# Recognizing a Strand and Its Flanking Helices in a KGK Family Protein

A phenylalanine, flanked in sequence by glutamines, sits on a strand of this KGK family protein from Anabaena. Around it lie aliphatic, polar and charged side chains, all possible partners for a 79-residue minibinder.

Target sequence: MNNKYIPLNCGDDILSLGKDIFKISRFKELVIREIRENLMLQTCNSEQQSQGSIIQLFKTVQVGEEVIDISNIQFQFFKDCQLLIRGNKNWQTGKLKVQISISPLGKQADEVYIEFYSDELDEPLTLENLPQISKNMTYSKSYY

Starting binder: NSIKILRIKIVVEELDDGSIILRADAVDEDGEELTVIIEADSSSGIEEIIEAAILLIVLHMGNDKEVEVEIIIIKRKKQ

The structures and verdicts here come from computed interfaces, not from measurements of affinity. The starting binder has no reliable predicted pose. Each variant is built on the best design so far and compared with it, and all substitutions are in the binder.

## H60F

H60F outperforms the starting design by a wide margin in silico and is carried forward. A defined complex appears, with F60, on the binder's first helix, resting against target I35, N38 and F75. This largely hydrophobic patch probably suits a nonpolar ring better than a polar imidazole.

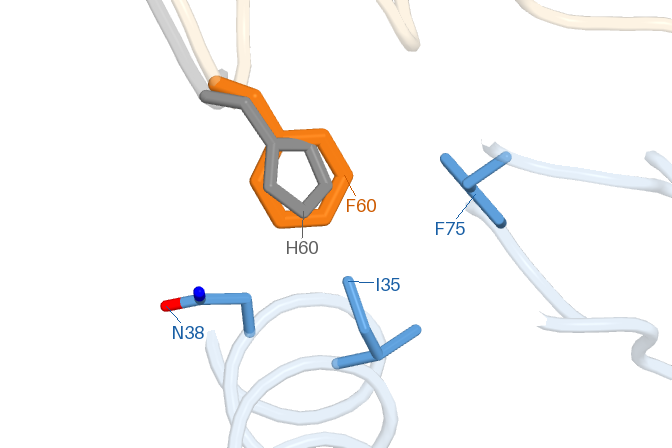
H60F beside target I35, N38 and F75, with the old side chain gray, the new one orange and target residues blue. Each close-up shows one of several predicted models, with close polar atoms joined by dashes; the text goes by what most predictions agree on, which may be fewer bonds.

## L34Y and D41H

Together, L34Y and D41H underperform in silico. On the binder's third strand, L34 touches target F75 and F77, whereas tyrosine reaches only F77. In the following loop, H41 keeps the backbone pairing with target D69 but loses aspartate's additional hydrogen bond and packing. Either loss could be responsible.

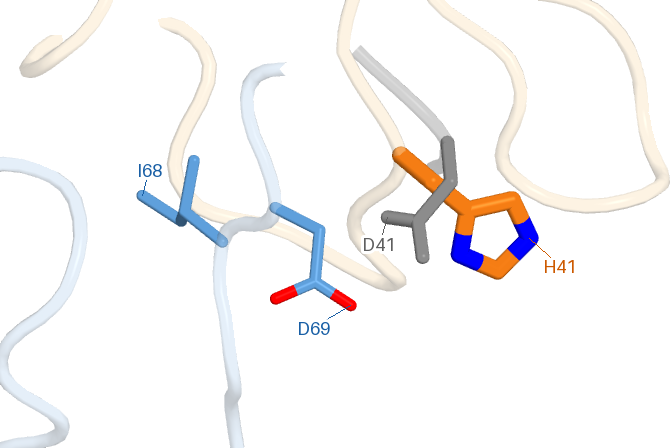
D41H with target I68 and D69.

## D41S and E48L

The variant with D41S and E48L comes out level and is not kept. Serine preserves the hydrogen bonds to target D69 while removing a nearby like charge, and helical L48 meets target V61 as glutamate does. Relieving the apparent repulsion brings no net gain in this pair.

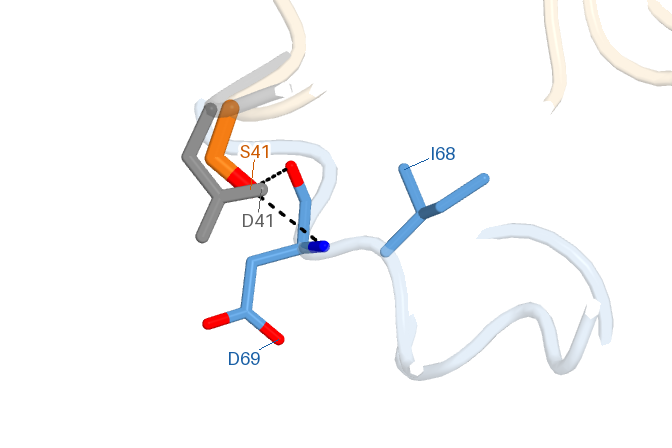
D41S with target I68 and D69.

## A40G

A40G underperforms in silico. The methyl group of A40, on the third strand, lies against target I70, which glycine only grazes. Neighboring binder D41 also loses a hydrogen bond and packing with target D69, so the added flexibility may loosen this end of the strand.

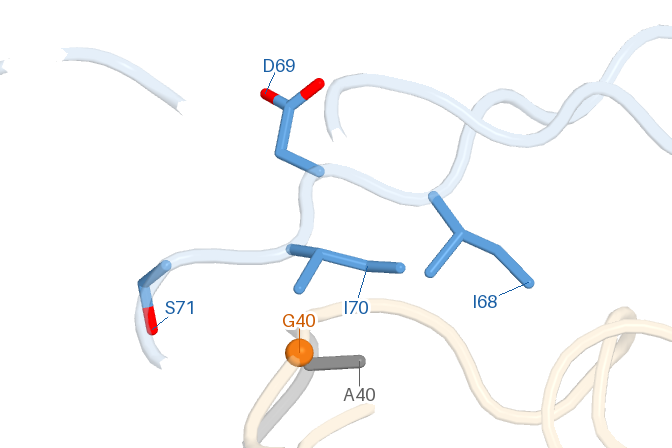
A40G with target I68, D69, I70 and S71.

## S44K and A52R

S44K with A52R outperforms the best design so far in silico, and both are retained. In the loop, a hydrogen bond to target E66 becomes a salt bridge. On the helix, alanine touches target F58, while arginine also lies along L57 and hydrogen-bonds to its backbone. Both substitutions plausibly help, although binder E32 loses its salt bridge to target K79.

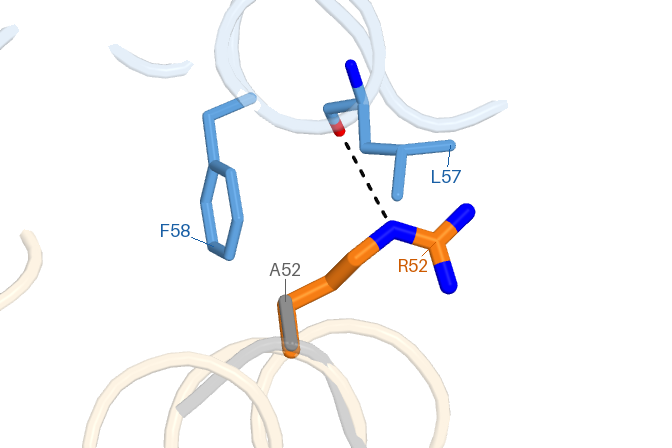
A52R with target L57 and F58.

## I37L and A40T

This pair, I37L and A40T, underperforms in silico. Both strand residues keep their target partners, Q74 for position 37 and I70 for position 40. Binder D41, however, loses its backbone pairing with target D69. The branched threonine may disturb its neighbor, though leucine could also contribute.

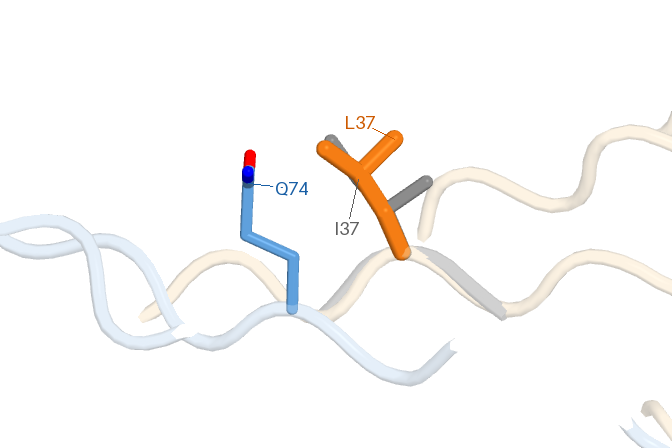
I37L with target Q74.

## E39F

E39F outperforms in silico and joins the best design so far. This strand position keeps its backbone hydrogen bonds to target S71 and N72, and the ring extends the packing from N72 to Q74. Binder I38 gains contact with target I70, while I37 stops packing against Q74. A flat aromatic face seems to cover these amide side chains well.

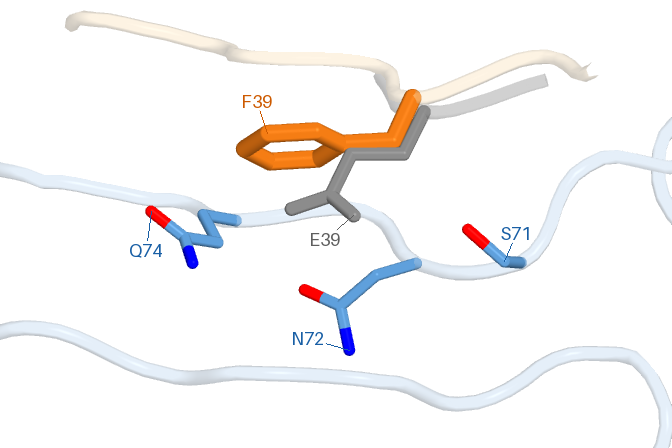
E39F with target S71, N72 and Q74.

## F60D

With F60D, the design underperforms in silico. Aspartate holds no lasting contact where the ring meets target I35, N38 and F75, and nearby binder L59 lets go of N38. A short, charged side chain is presumably a poor cover for this patch.

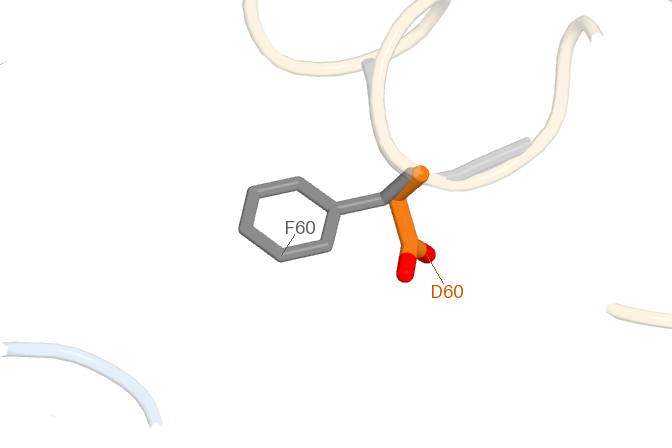
F60D, with the earlier binder laid onto the new pose and no target residues drawn.

## E48Y

E48Y makes little difference in silico, so glutamate stays. E48 touches target V61 and V63 from the helix, and tyrosine touches only V63. As with the earlier leucine, greater hydrophobicity here brings no evident reward.

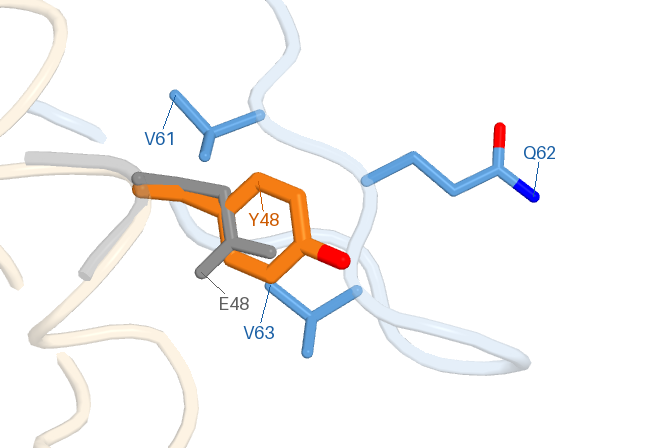
E48Y with target V61, Q62 and V63.

## F60Y

F60Y underperforms the best design so far in silico. Tyrosine meets the same target residues, I35, N38 and F75, although binder I38 loses target I70. The contacts explain little, but a hydroxyl may be costly to bury here, consistent with the poorer results for histidine and aspartate.

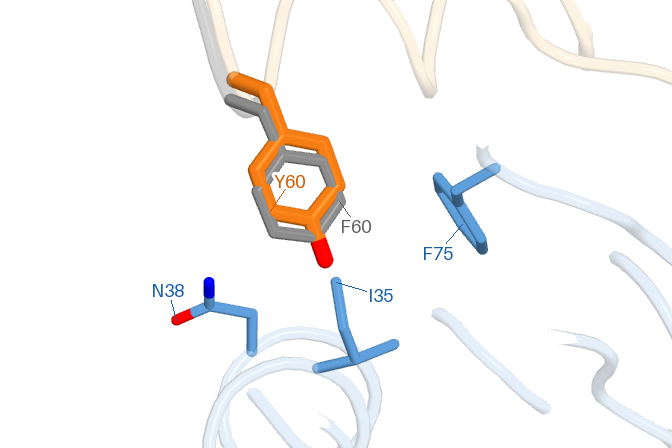
F60Y with target I35, N38 and F75.

## V36S

V36S underperforms heavily in silico, and the model no longer settles on a pose. V36 projects from the third strand onto target F75. Serine is smaller, polar and less favorable in strands, so it probably weakens both this packing and the strand that presents it.

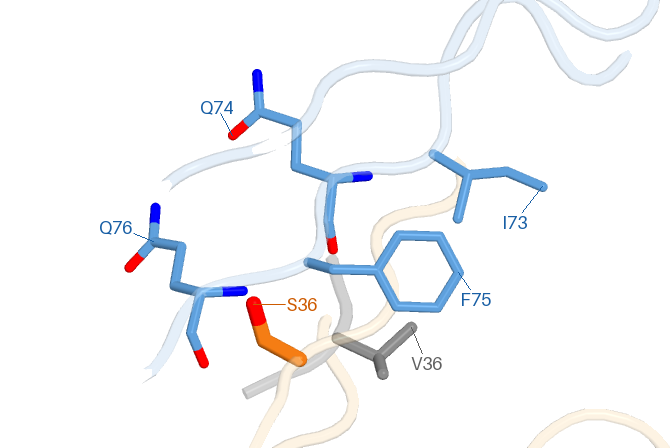
V36S laid onto the earlier design's pose, with target I73, Q74, F75 and Q76.

## L34E and L59I

Combined, L34E and L59I underperform in silico. Glutamate gives up leucine's contact with target F77 and only brushes F75 and Q76. On the helix, I59 retains target N38 and I54. The contacts point toward position 34, without excluding a cost from isoleucine's branching.

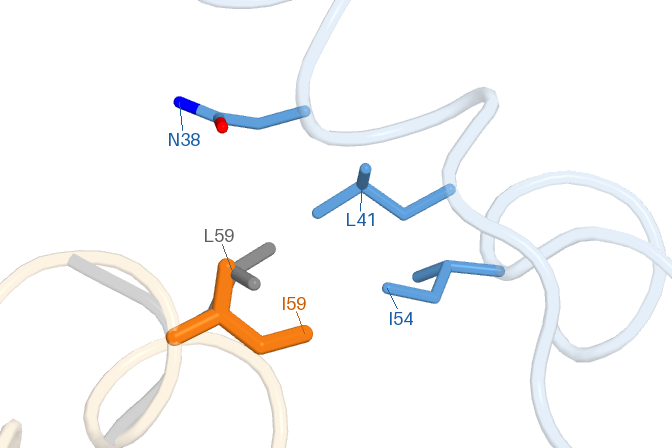
L59I with target N38, L41 and I54.

## S42T and L59K

A large drop follows S42T and L59K: the variant underperforms in silico. Loop position 42 still touches target I68. Lysine at 59 keeps target I54 but trades N38 for L41, bringing a charge among aliphatic side chains. That is the likelier cause, though the two substitutions are not separated.

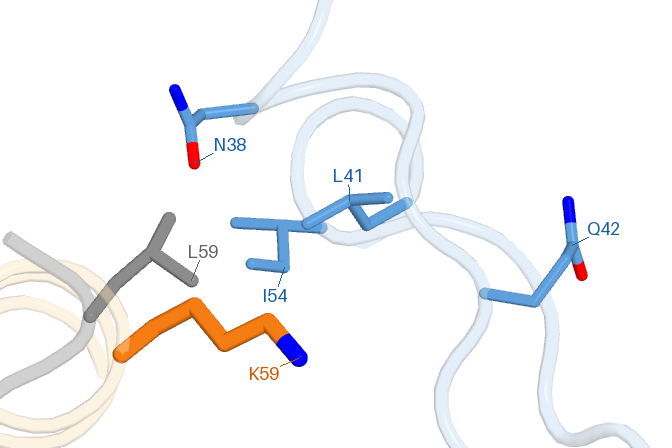
L59K with target N38, L41, Q42 and I54.

## A40H

A40H underperforms sharply in silico. Alanine by now only skims target I68, D69 and I70, whereas histidine presses on V61 and I68 and hydrogen-bonds to the D69 backbone. Meanwhile, binder I38 and D41 lose their packing on target I70 and D69, respectively. The ring may crowd the strands, so its new contacts come at its neighbors' expense.

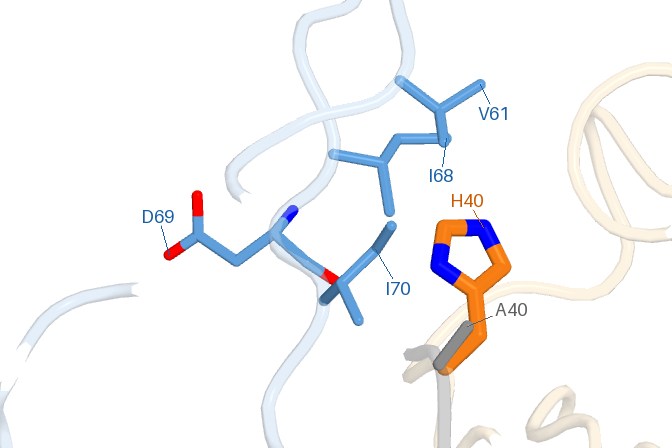
A40H with target V61, I68, D69 and I70.

## L34V

Conservative as it looks, L34V underperforms by a wide margin in silico. Leucine lies against target F77, while the shorter valine scarcely reaches it. Together with the tyrosine and glutamate variants, this suggests that both length and shape matter here.

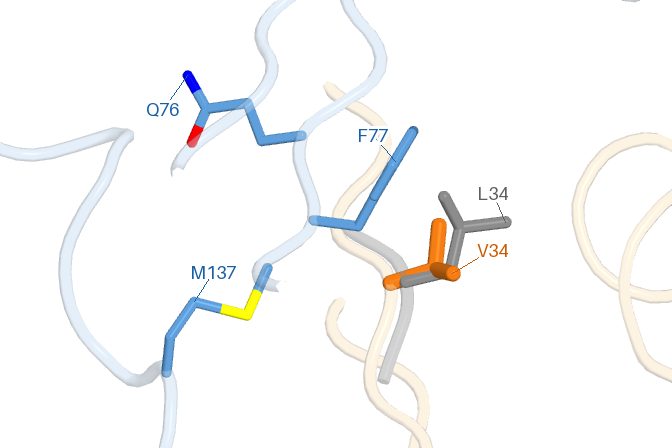
L34V with target Q76, F77 and M137.

## K44R and L56Q

The K44R and L56Q variant underperforms severely in silico, leaving no dependable pose. Arginine could in principle keep lysine's salt bridge to target E66. Glutamine, however, puts an amide where helical L56 meets target F58 and F75, making it the stronger suspect, though it is not tested alone.

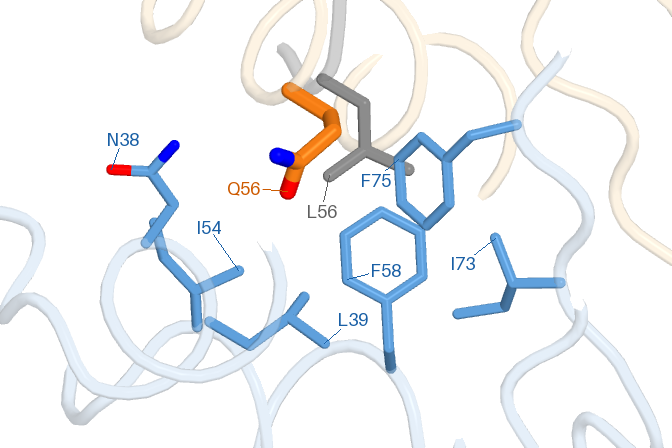
L56Q with target N38, L39, I54, F58, I73 and F75.

## V36T and F60D

V36T with F60D underperforms greatly in silico, and the pose becomes uncertain. Both original side chains touch target F75, and both replacements are more polar. F60D alone is less damaging, which suggests that threonine adds to the loss despite its valine-like shape.

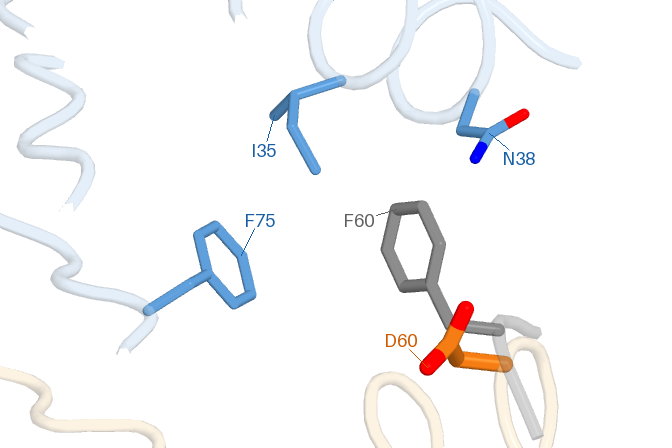
F60D with target I35, N38 and F75.

## R52Y

R52Y roughly ties with the best design so far and is not adopted. Tyrosine covers target L57, F58 and V61 as arginine does, without the hydrogen bond to the L57 backbone. Coverage may therefore matter more here than charge or that bond.

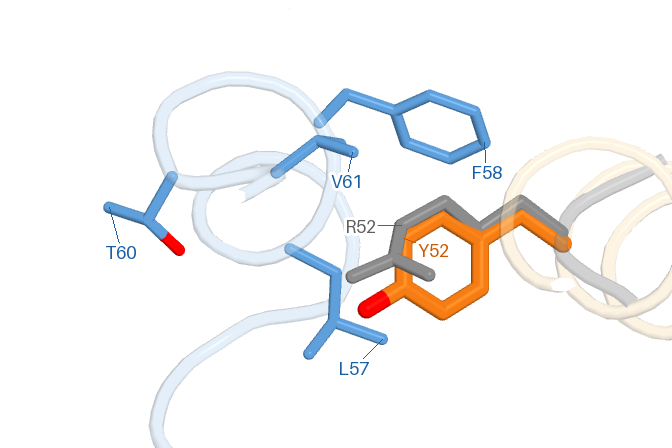
R52Y with target L57, F58, T60 and V61.

## The resulting design

The best design overall carries E39F, S44K, A52R and H60F. It far outperforms the start in silico, and its interface is predicted with confidence.

Final sequence: NSIKILRIKIVVEELDDGSIILRADAVDEDGEELTVIIFADSSKGIEEIIERAILLIVLFMGNDKEVEVEIIIIKRKKQ

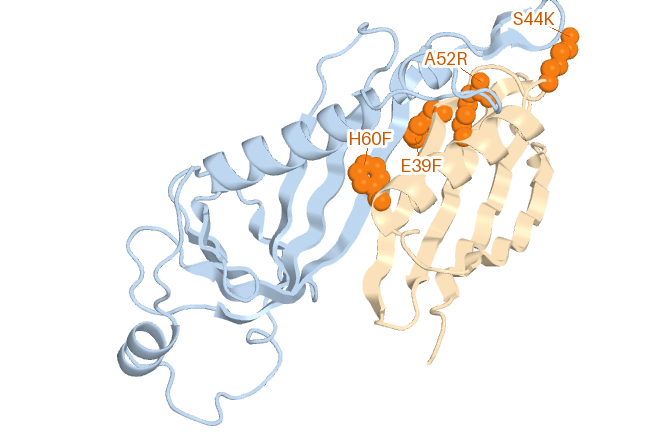
The final complex, with the target pale blue, the binder pale orange and side chains that differ from the start as orange spheres.

## What this target wants

The predictions favor a binder that pairs a strand with the target's backbone and packs a helix alongside it. Binder positions 35, 37, 39 and 41 supply the backbone hydrogen bonds, running from target Q76 to D69.

Target F75 is the hydrophobic center, met by binder V36, L56 and F60. The predictions favor nonpolar side chains at all of these, with phenylalanine preferred even to tyrosine at 60. They also favor leucine at 34 against target F77 and, less certainly, at 59 against N38 and I54.

Farther along, the modelled interface does best with phenylalanine at 39 over target N72 and Q74, and alanine at 40. Lysine at 44 facing target E66 is favored together with arginine at 52 over L57 and F58, where tyrosine serves equally well. Position 48 is tolerant.

The predictions argue against polar or charged groups around target F75, a shorter side chain at 34, and either glycine or added bulk at 40.